# Changes to a minibinder for a bacterial biotin ligase

The starting design was a 66-residue minibinder that lay against biotin--[biotin carboxyl-carrier protein] ligase from Bacilli, touching it mainly through two loops and its second helix.

Target sequence: MNDKLEKSIILQKNPWLTDVKIVAESESTQKDAKLDGQENCLYLTERQNKTYGRFGRQYFAAPSGGIYMSLSLKPKVELEKLPEFTLLTGAAIVSAIEKLTDKKPQIKWVNDIYLDDKKFVGILAETSLNPTQEAQVIIGVGINFSISQFPTEIEERATSLFYNEQANISRSELIAKIWSEFHRLSEGSFFEIYKSHSFILGKQVEFVQSGQTFSGRATDLTPKGELIVNLDNGQQKILSSGEISLKKWT

Starting binder sequence: QFISISSNKTIEEYKKPIYEFKDKEDKLKIAKAILKVNPVIILDEEGDREKLLKEFEELIKEIEKS

In silico complex, binder last:
């Protein structure tokens, strides 16, 4: 594979980044970002040994054909005005892909992106605070870019942006576009992009709280990106996070 | 020091590091800050915002009494 990560391509299109740090191999770019902590710095690896999703679950990380990156931010706005970084990042990714390709990615609330009903992107935004209310944000993104072989356990649910086809863009070009869209959308409006790509709206979903299974129709997102579910019993629940399952695909 | 306030933890796992601050005032500041950033916080596996708010309000009262 001749698709080597090139930091100059990324930095040239993203002058707001202080650096792009690329290593040949890492256990986790999320850990690399936490340890180094440079403001507006992107951490990349050619190969990642582990990928962590929400709730501590490990996901498959391919030996080649993936993108594994983490962005370190130190936002200087009031805490009440921090954007929901998971939603912003999701909007940036789908916008970048639609601008660079003819693909039509879709978002599964909160942090997963799908193509052809299979997942190819995971997002993990971690926010930390200190007592003086300074924020540190580490945004991790894993993308199956051109991975063609998945473990049997997940092959029916996983795909790549360029699955069994030749990519017409490099990984560095996609990365550069994602973070330029992130920056642009951070200064504007990203909510309608996120919402318009959220394929679960209007669908019957299930979720679990305190050991109880709830079922209802996912009807909308609040302005802050929480999922509104009209339960079958007539009550409404608003979810700030969690994992939902589609009950019916229609 | 910094305490994580977003996803991948239970409510109890978010509360535990707050107790490790030595200064009562710092404990209160960070616990109250979590309530302010609700729009950007994905704190718990189940996404039960009402439970989260109640647990942190109770934590603040406990710290104030200590």
């Amino acid at each position: 594979m001749n698709d080597k990560l090139e930091k100059s391509i990324i930095l040239q299109k993203n002058p707001w980044l202080t650096d792009v740090k690329i290593v040949a191999e890492s256990e986790s770019t999320q850990k690399d970002a936490k340890l180094d902590g440079q403001e507006n710095c992107l951490y990349l690896t050619e190969r990642q040994n582990k990928t962590y999703g929400r709730f501590g679950r490990q996901y498959f990380a391919a030996p080649s054909g993936g993108i594994y990156m983490s962005l370190s931010l130190k936002p200087k706005v009031e805490l009440e005005k921090l954007p929901e970084f998971t939603l912003l990042t999701g909007a940036a990714i789908v916008s970048a892909i639609e601008k660079l390709t003819d693909k039509k990615p879709q978002i599964k609330w909160v942090n997963d992106i799908y193509l052809d009903d299979k997942k190819f992107v995971g997002i993990l935004a971690e926010t930390s605070l200190n007592p003086t209310q300074e924020a540190q944000v580490i945004i991790g993104v894993g993308i199956n870019f051109s991975i063609s072989q998945f473990p049997t356990e997940i092959e029916e649910r996983a795909t790549s942006l360029f699955y069994n086809e030749q990519a017409n863009i490099s990984r560095s070009e996609l990365i550069a576009k994602i973070w330029s869209e992130f920056h642009r959308l951070s200064e504007g409006s990203f909510f309608e992009i996120y919402k318009s790509h959220s394929f679960i709206l209007g669908k019957q979903v299930e979720f679990v709280q305190s050991g109880q299974t709830f079922s209802g129709r996912a009807t909308d997102l609040t302005p802050k990106g929480e999922l509104i579910v009209n339960l079958d019993n007539g009550q409404q629940k608003i979810l700030s996070s969690g994992e939902i399952s589609l009950k019916k695909w229609t | 020091q910094f305490i994580s306030i977003s996803s991948n933890k239970t409510i109890e796992e978010y509360k535990k590091p707050i107790y490790e601050f030595k200064d009562k005032e710092d404990k209160l500041k960070i616990a109250k800050a979590i309530l302010k950033v609700n729009p950007v916080i994905i704190l718990d596996e189940e996404g039960d915002r009402e439970k989260l708010l109640k647990e942190f309000e109770e934590l603040i009262k406990e710290i104030e009494k200590s």

The binder's N-terminal loop ran alongside a target strand, forming backbone hydrogen bonds with target Thr127 and Leu129. Its second helix rested around target Pro131, and the following loop reached target Phe55, Gln209 and Ser240. All structures and outcomes described here were computed, and none was measured experimentally.

## K29F+E45F+E46F

Phenylalanine replaced three charged binder residues: Lys29 against target Pro131, Glu45 against target Phe55, and Glu46, hydrogen-bonded to target Gln209 and Ser210. The predicted effect was strongly unfavorable for binding. No reliable bound arrangement emerged, and the damage could not be assigned to any one change.

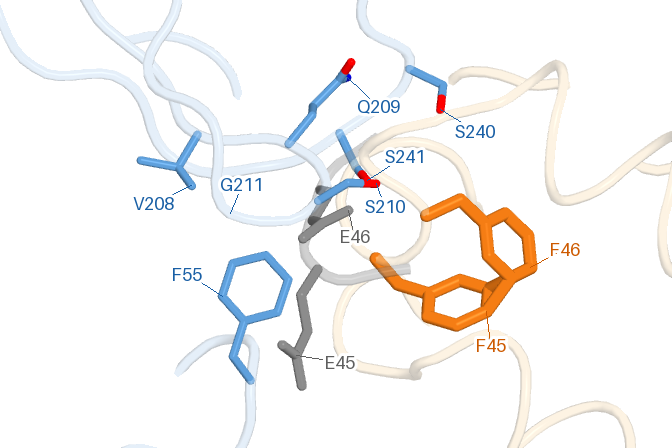
E46F and E45F overlaid on the parent's pose near target Phe55, Gln209 and Ser210, with old side chains gray, new ones orange and target residues blue. Here and below, any dashes link polar atoms that lie close in one sampled model; the text follows the consensus of the predictions, so the two can differ.

## F2N+I5Q+I30H

Binder Phe2, Ile5 and Ile30, all touching target Leu129, became polar residues. The bottom line was much poorer predicted binding. The variant could not be placed with confidence, plausibly because the target strand had lost its hydrophobic cover.

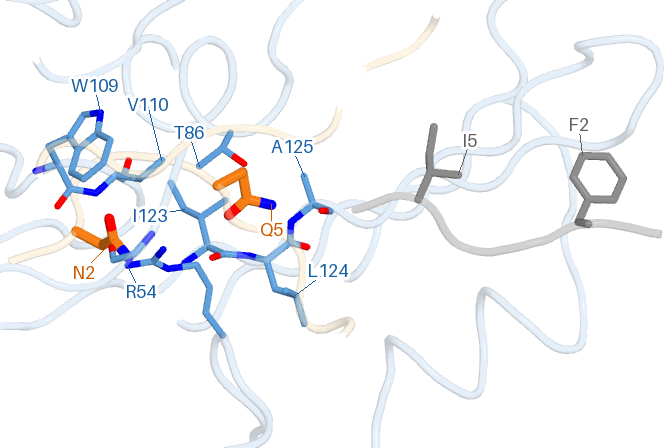
I5Q and F2N overlaid on the parent's pose, with target Arg54, Trp109 and Leu124.

## K29V+I30V+K51Q

Valines replaced binder Lys29 and Ile30, which covered target Leu129 to Pro131, and glutamine replaced Lys51, which grazed target Ser210. Against the parent sequence, modelled binding was judged far worse. The pose was uncertain; adjacent valines may have weakened the second helix, since valine is a poor helix former.

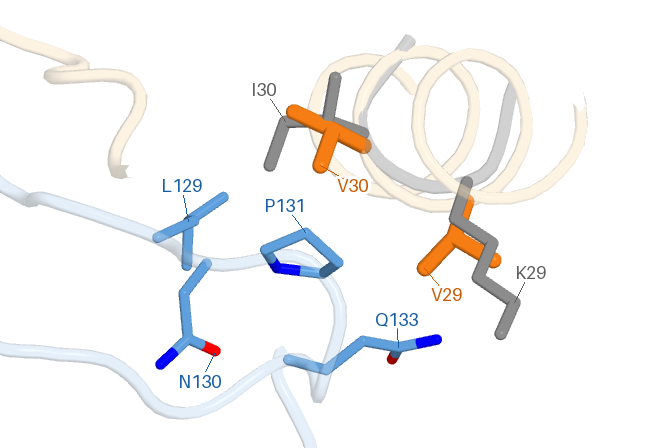
I30V and K29V beside target Leu129, Asn130 and Pro131.

## I3R+I30W+I42T

Binder Ile3 had paired backbones with target Leu129, Ile30 had leaned on that same residue, and Ile42 had brushed target Ser241. Replacing all three seemed to hurt predicted binding badly. No dependable complex resulted, though crowding by tryptophan was one possible cause.

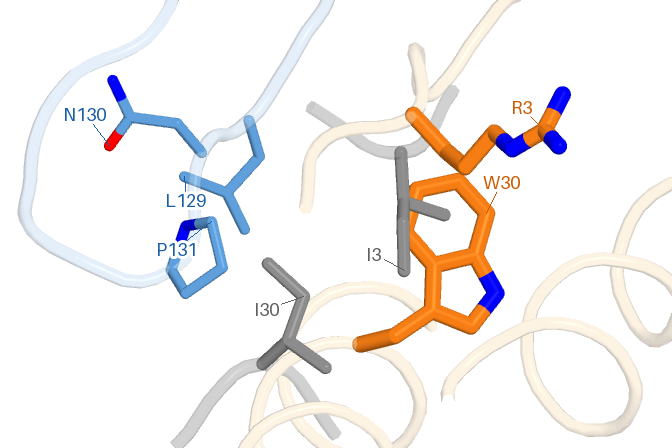
I3R and I30W beside target Leu129, Asn130 and Pro131.

## S4N+A33Y+R49Y

Binder Ser4 had skimmed the target strand, Ala33 had sat against target Gln133, and Arg49 had formed a salt bridge with target Glu226. The computed effect was highly unfavorable for binding. Placement was unresolved; losing the charge pair or adding bulk at the alanine could have contributed.

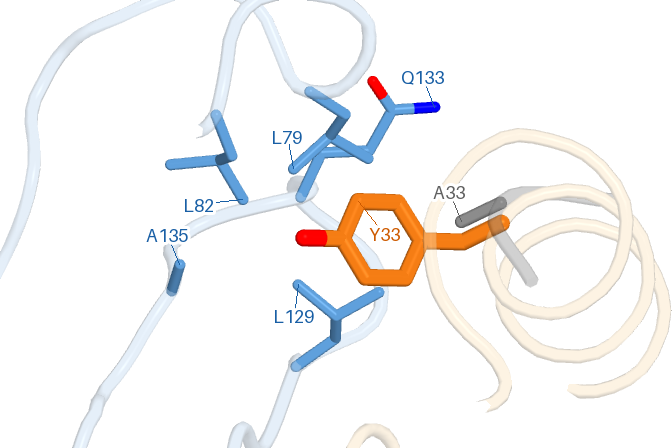
A33Y overlaid on the parent's pose near target Leu79, Leu129 and Gln133.

## Q1M+F2W+I5V

In the binder's N-terminal loop, Gln1 had made only glancing contact, Phe2 had lain across target Ser128 to Asn130, Glu134 and Gln136, and Ile5 had covered target Thr127 and Leu129. Overall, predicted binding was poorer. Without a trustworthy pose, the three changes could not be told apart.

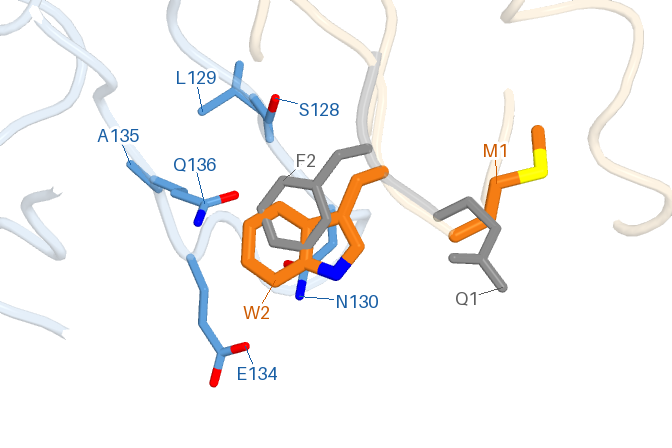
F2W and Q1M near target Ser128, Asn130 and Gln136.

## F21Q+P39Y+E45R

Binder Phe21 had touched target Pro131 and Glu45 had touched target Phe55, while Pro39 had no consistent partner. The variant's modelled binding was judged far worse than the parent's. Its position was unclear, perhaps because losing proline or reversing a charge disturbed the loop.

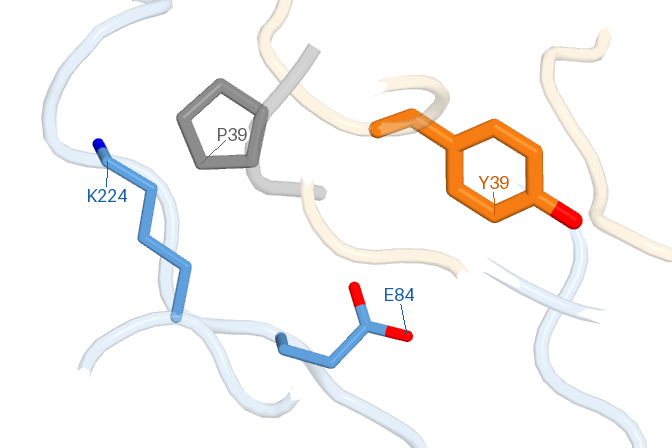
P39Y overlaid on the parent's pose near target Glu84 and Lys224.

## K36R

Arginine replaced binder Lys36, which met target Glu80 from the second helix. This appeared to hurt predicted binding severely. No convincing pose was found, and the contacts did not explain such a cost for a change that kept the charge.

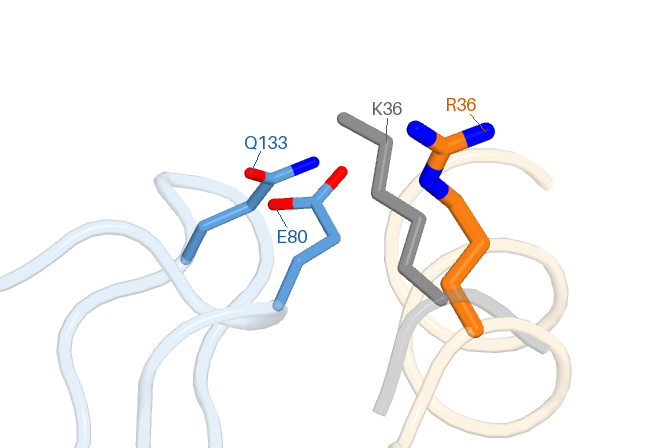
K36R overlaid on the parent's pose near target Glu80 and Gln133.

## E45D

Binder Glu45, lying against target Phe55, was shortened by one methylene group. The expected effect was strongly unfavorable for binding. The new contacts were uncertain, but since the charge was unchanged, side-chain reach or loop shape may have mattered.

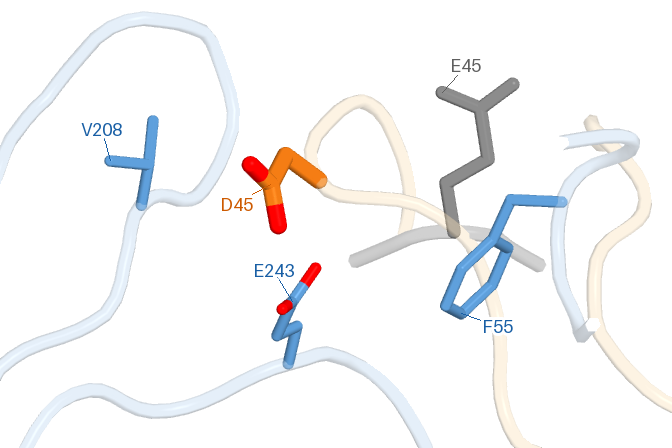
E45D overlaid on the parent's pose near target Phe55, Val208 and Glu243.

## K29N

Asparagine replaced binder Lys29, which rested on target Pro131. The bottom line was improved predicted binding, and this variant became the parent sequence. Asn29 still lay against the proline, so the contacts gave no clear explanation. A short, neutral, polar side chain may simply have suited this target loop.

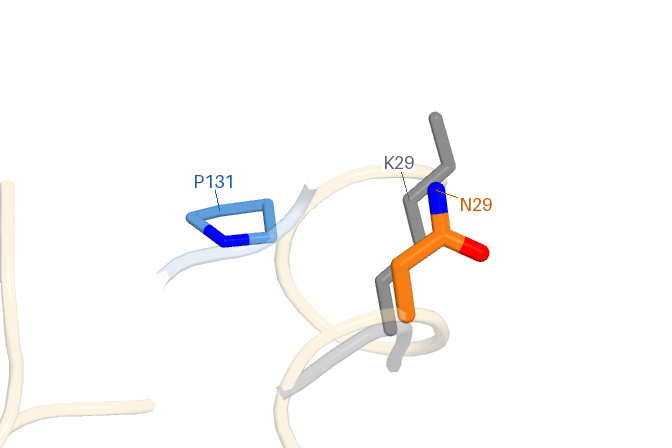
K29N beside target Pro131.

## F2W+K36R+I41M

In the new parent, binder Phe2 covered the target strands around Ser128 and Gln136, Lys36 touched target Leu79, Glu80 and Gln133, and Ile41 met target Leu82, Glu84 and Thr127. Modelled binding was judged better, and all three changes were carried forward.

Trp2 spread a larger ring over the same residues, Arg36 formed a salt bridge with target Glu80, and flexible Met41 additionally reached target Phe85. Elsewhere, binder Asn29, Val37 and Asp44 gained contacts with target Gln133, Leu129 and Gly242, respectively. Fuller packing and charge pairing probably helped, but no change could be credited alone. F2W and K36R had both appeared in poorer variants, suggesting that context mattered.

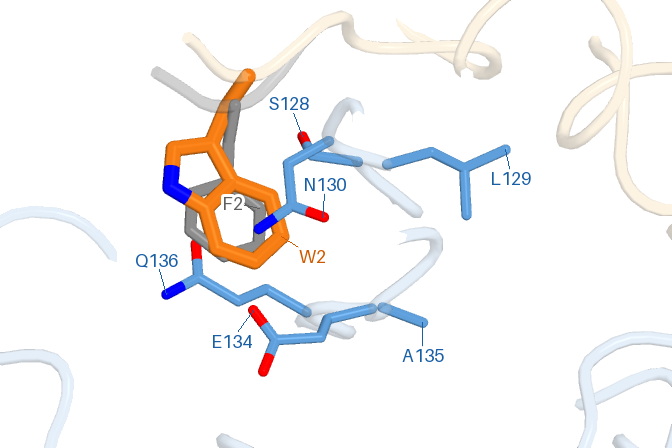
F2W against target Ser128 to Asn130 and Glu134 to Gln136.

## G47D

Aspartate replaced binder Gly47, whose backbone was hydrogen-bonded to that of target Ser240. This seemed to hurt predicted binding greatly. Asp47 had no lasting partner, and binder Ser6, Met41 and Ile42 lost contacts with target Thr127, Leu82 and Ser241, respectively. Glycine probably allowed a loop shape on which distant contacts also depended.

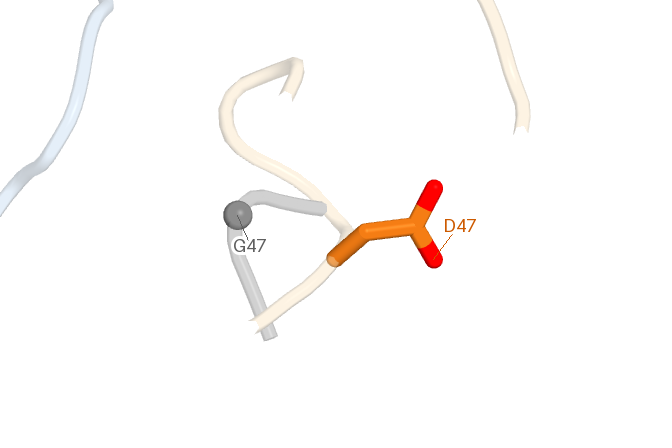
G47D with the parent overlaid on the new pose and no target residue close enough to draw.

## E46S

Binder Glu46 had lain against target Gln209, bonding to it through the binder backbone and reaching the backbone of target Ser210 with its side chain. The predicted effect of serine was roughly neutral for binding, so the parent sequence stayed. Ser46 kept only the bond to Gln209, while binder Ile42 and Asp44 lost bonds to target Ser241 and Gly242. The glutamate side chain was apparently dispensable.

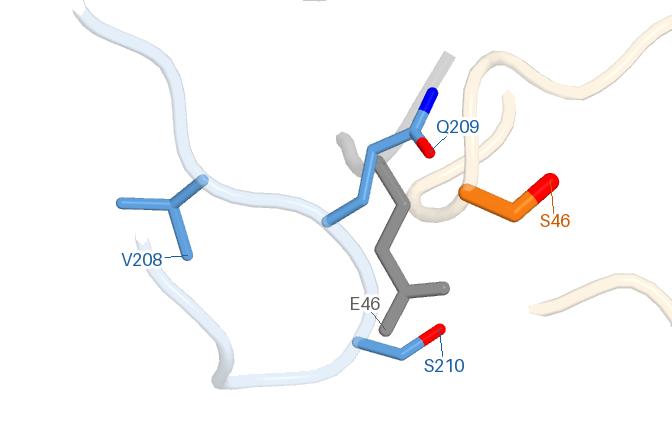
E46S near target Val208, Gln209 and Ser210.

## D26Y+A33Y+N38D

Binder Asp26 had touched target Pro131, Ala33 had met target Gln133, and Asn38 had lain by target Glu84 while bonding to the backbone of target Lys224. The net result was much poorer predicted binding, with no reliable pose. Tyrosine may have crowded the helix face, or Asp38 may have been repelled by target Glu84.

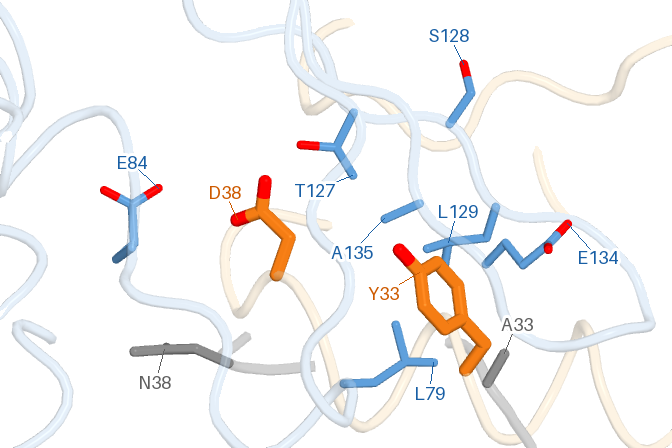
A33Y and N38D overlaid on the parent's pose near target Leu79, Glu84 and Leu129.

## L43W+D44E+E46S

Binder Leu43 had rested on target Arg54 and Phe55, Asp44 had bonded through its backbone to target Ser241 and Gly242, and Glu46 had engaged target Gln209 and Ser210. Compared with the parent sequence, computed binding was judged better, and the changes were kept.

Trp43 retained target Arg54 and traded Phe55 for Leu124 and Ala125. Glu44 and Ser46 kept only their backbone bonds to target Ser241 and Gln209, and binder Ile42 lost its bond to Ser241. Since E46S alone had been neutral, the large ring reaching nonpolar strand residues was a plausible cause, although D44E was never separated from it.

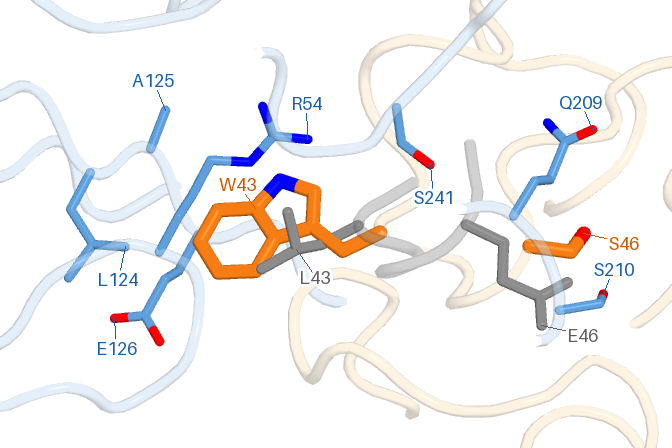
E46S and L43W near target Arg54, Leu124, Ala125 and Gln209.

## The resulting design

The best design carried F2W+K29N+K36R+I41M+L43W+D44E+E46S. It had a confidently modelled interface and was predicted to bind far better than the start.

Final binder sequence: QWISISSNKTIEEYKKPIYEFKDKEDKLNIAKAILRVNPVMIWEESGDREKLLKEFEELIKEIEKS

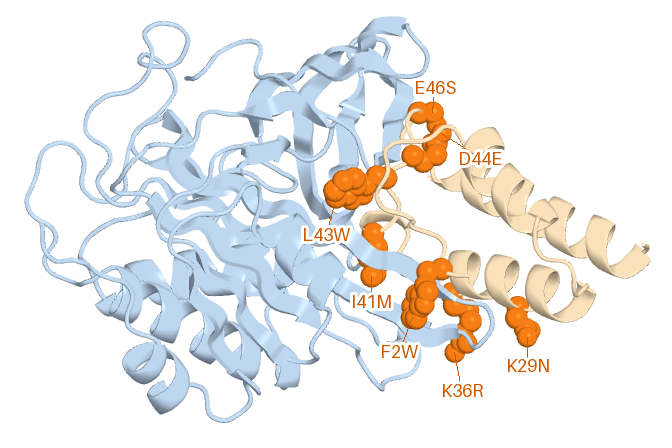
The final complex, with the target pale blue, the binder pale orange and changed side chains as orange spheres.

## What the predictions favored

The predictions favored backbone pairing from binder positions 3 and 5 to target Leu129 and Thr127, with hydrophobic cover from binder Trp2, Ile5 and Ile30. On the second helix, asparagine at 29, beside target Pro131, was the only change that helped in isolation. The best design also placed methionine at 41 toward target Phe85 and tryptophan at 43 toward target Leu124. Its Arg36 paired with target Glu78 and Glu80, and its Arg49 with target Glu226, although K36R alone had fared badly.

Binder positions 44, 46 and 47 ended up contacting the target through their backbones, with serine tolerated at 46 and glycine preferred at 47. The clearest changes to avoid were aspartate at 45 or 47. Combined changes argued more tentatively against polar replacements around target Leu129, tyrosine at binder position 33, and phenylalanines at 29, 45 and 46.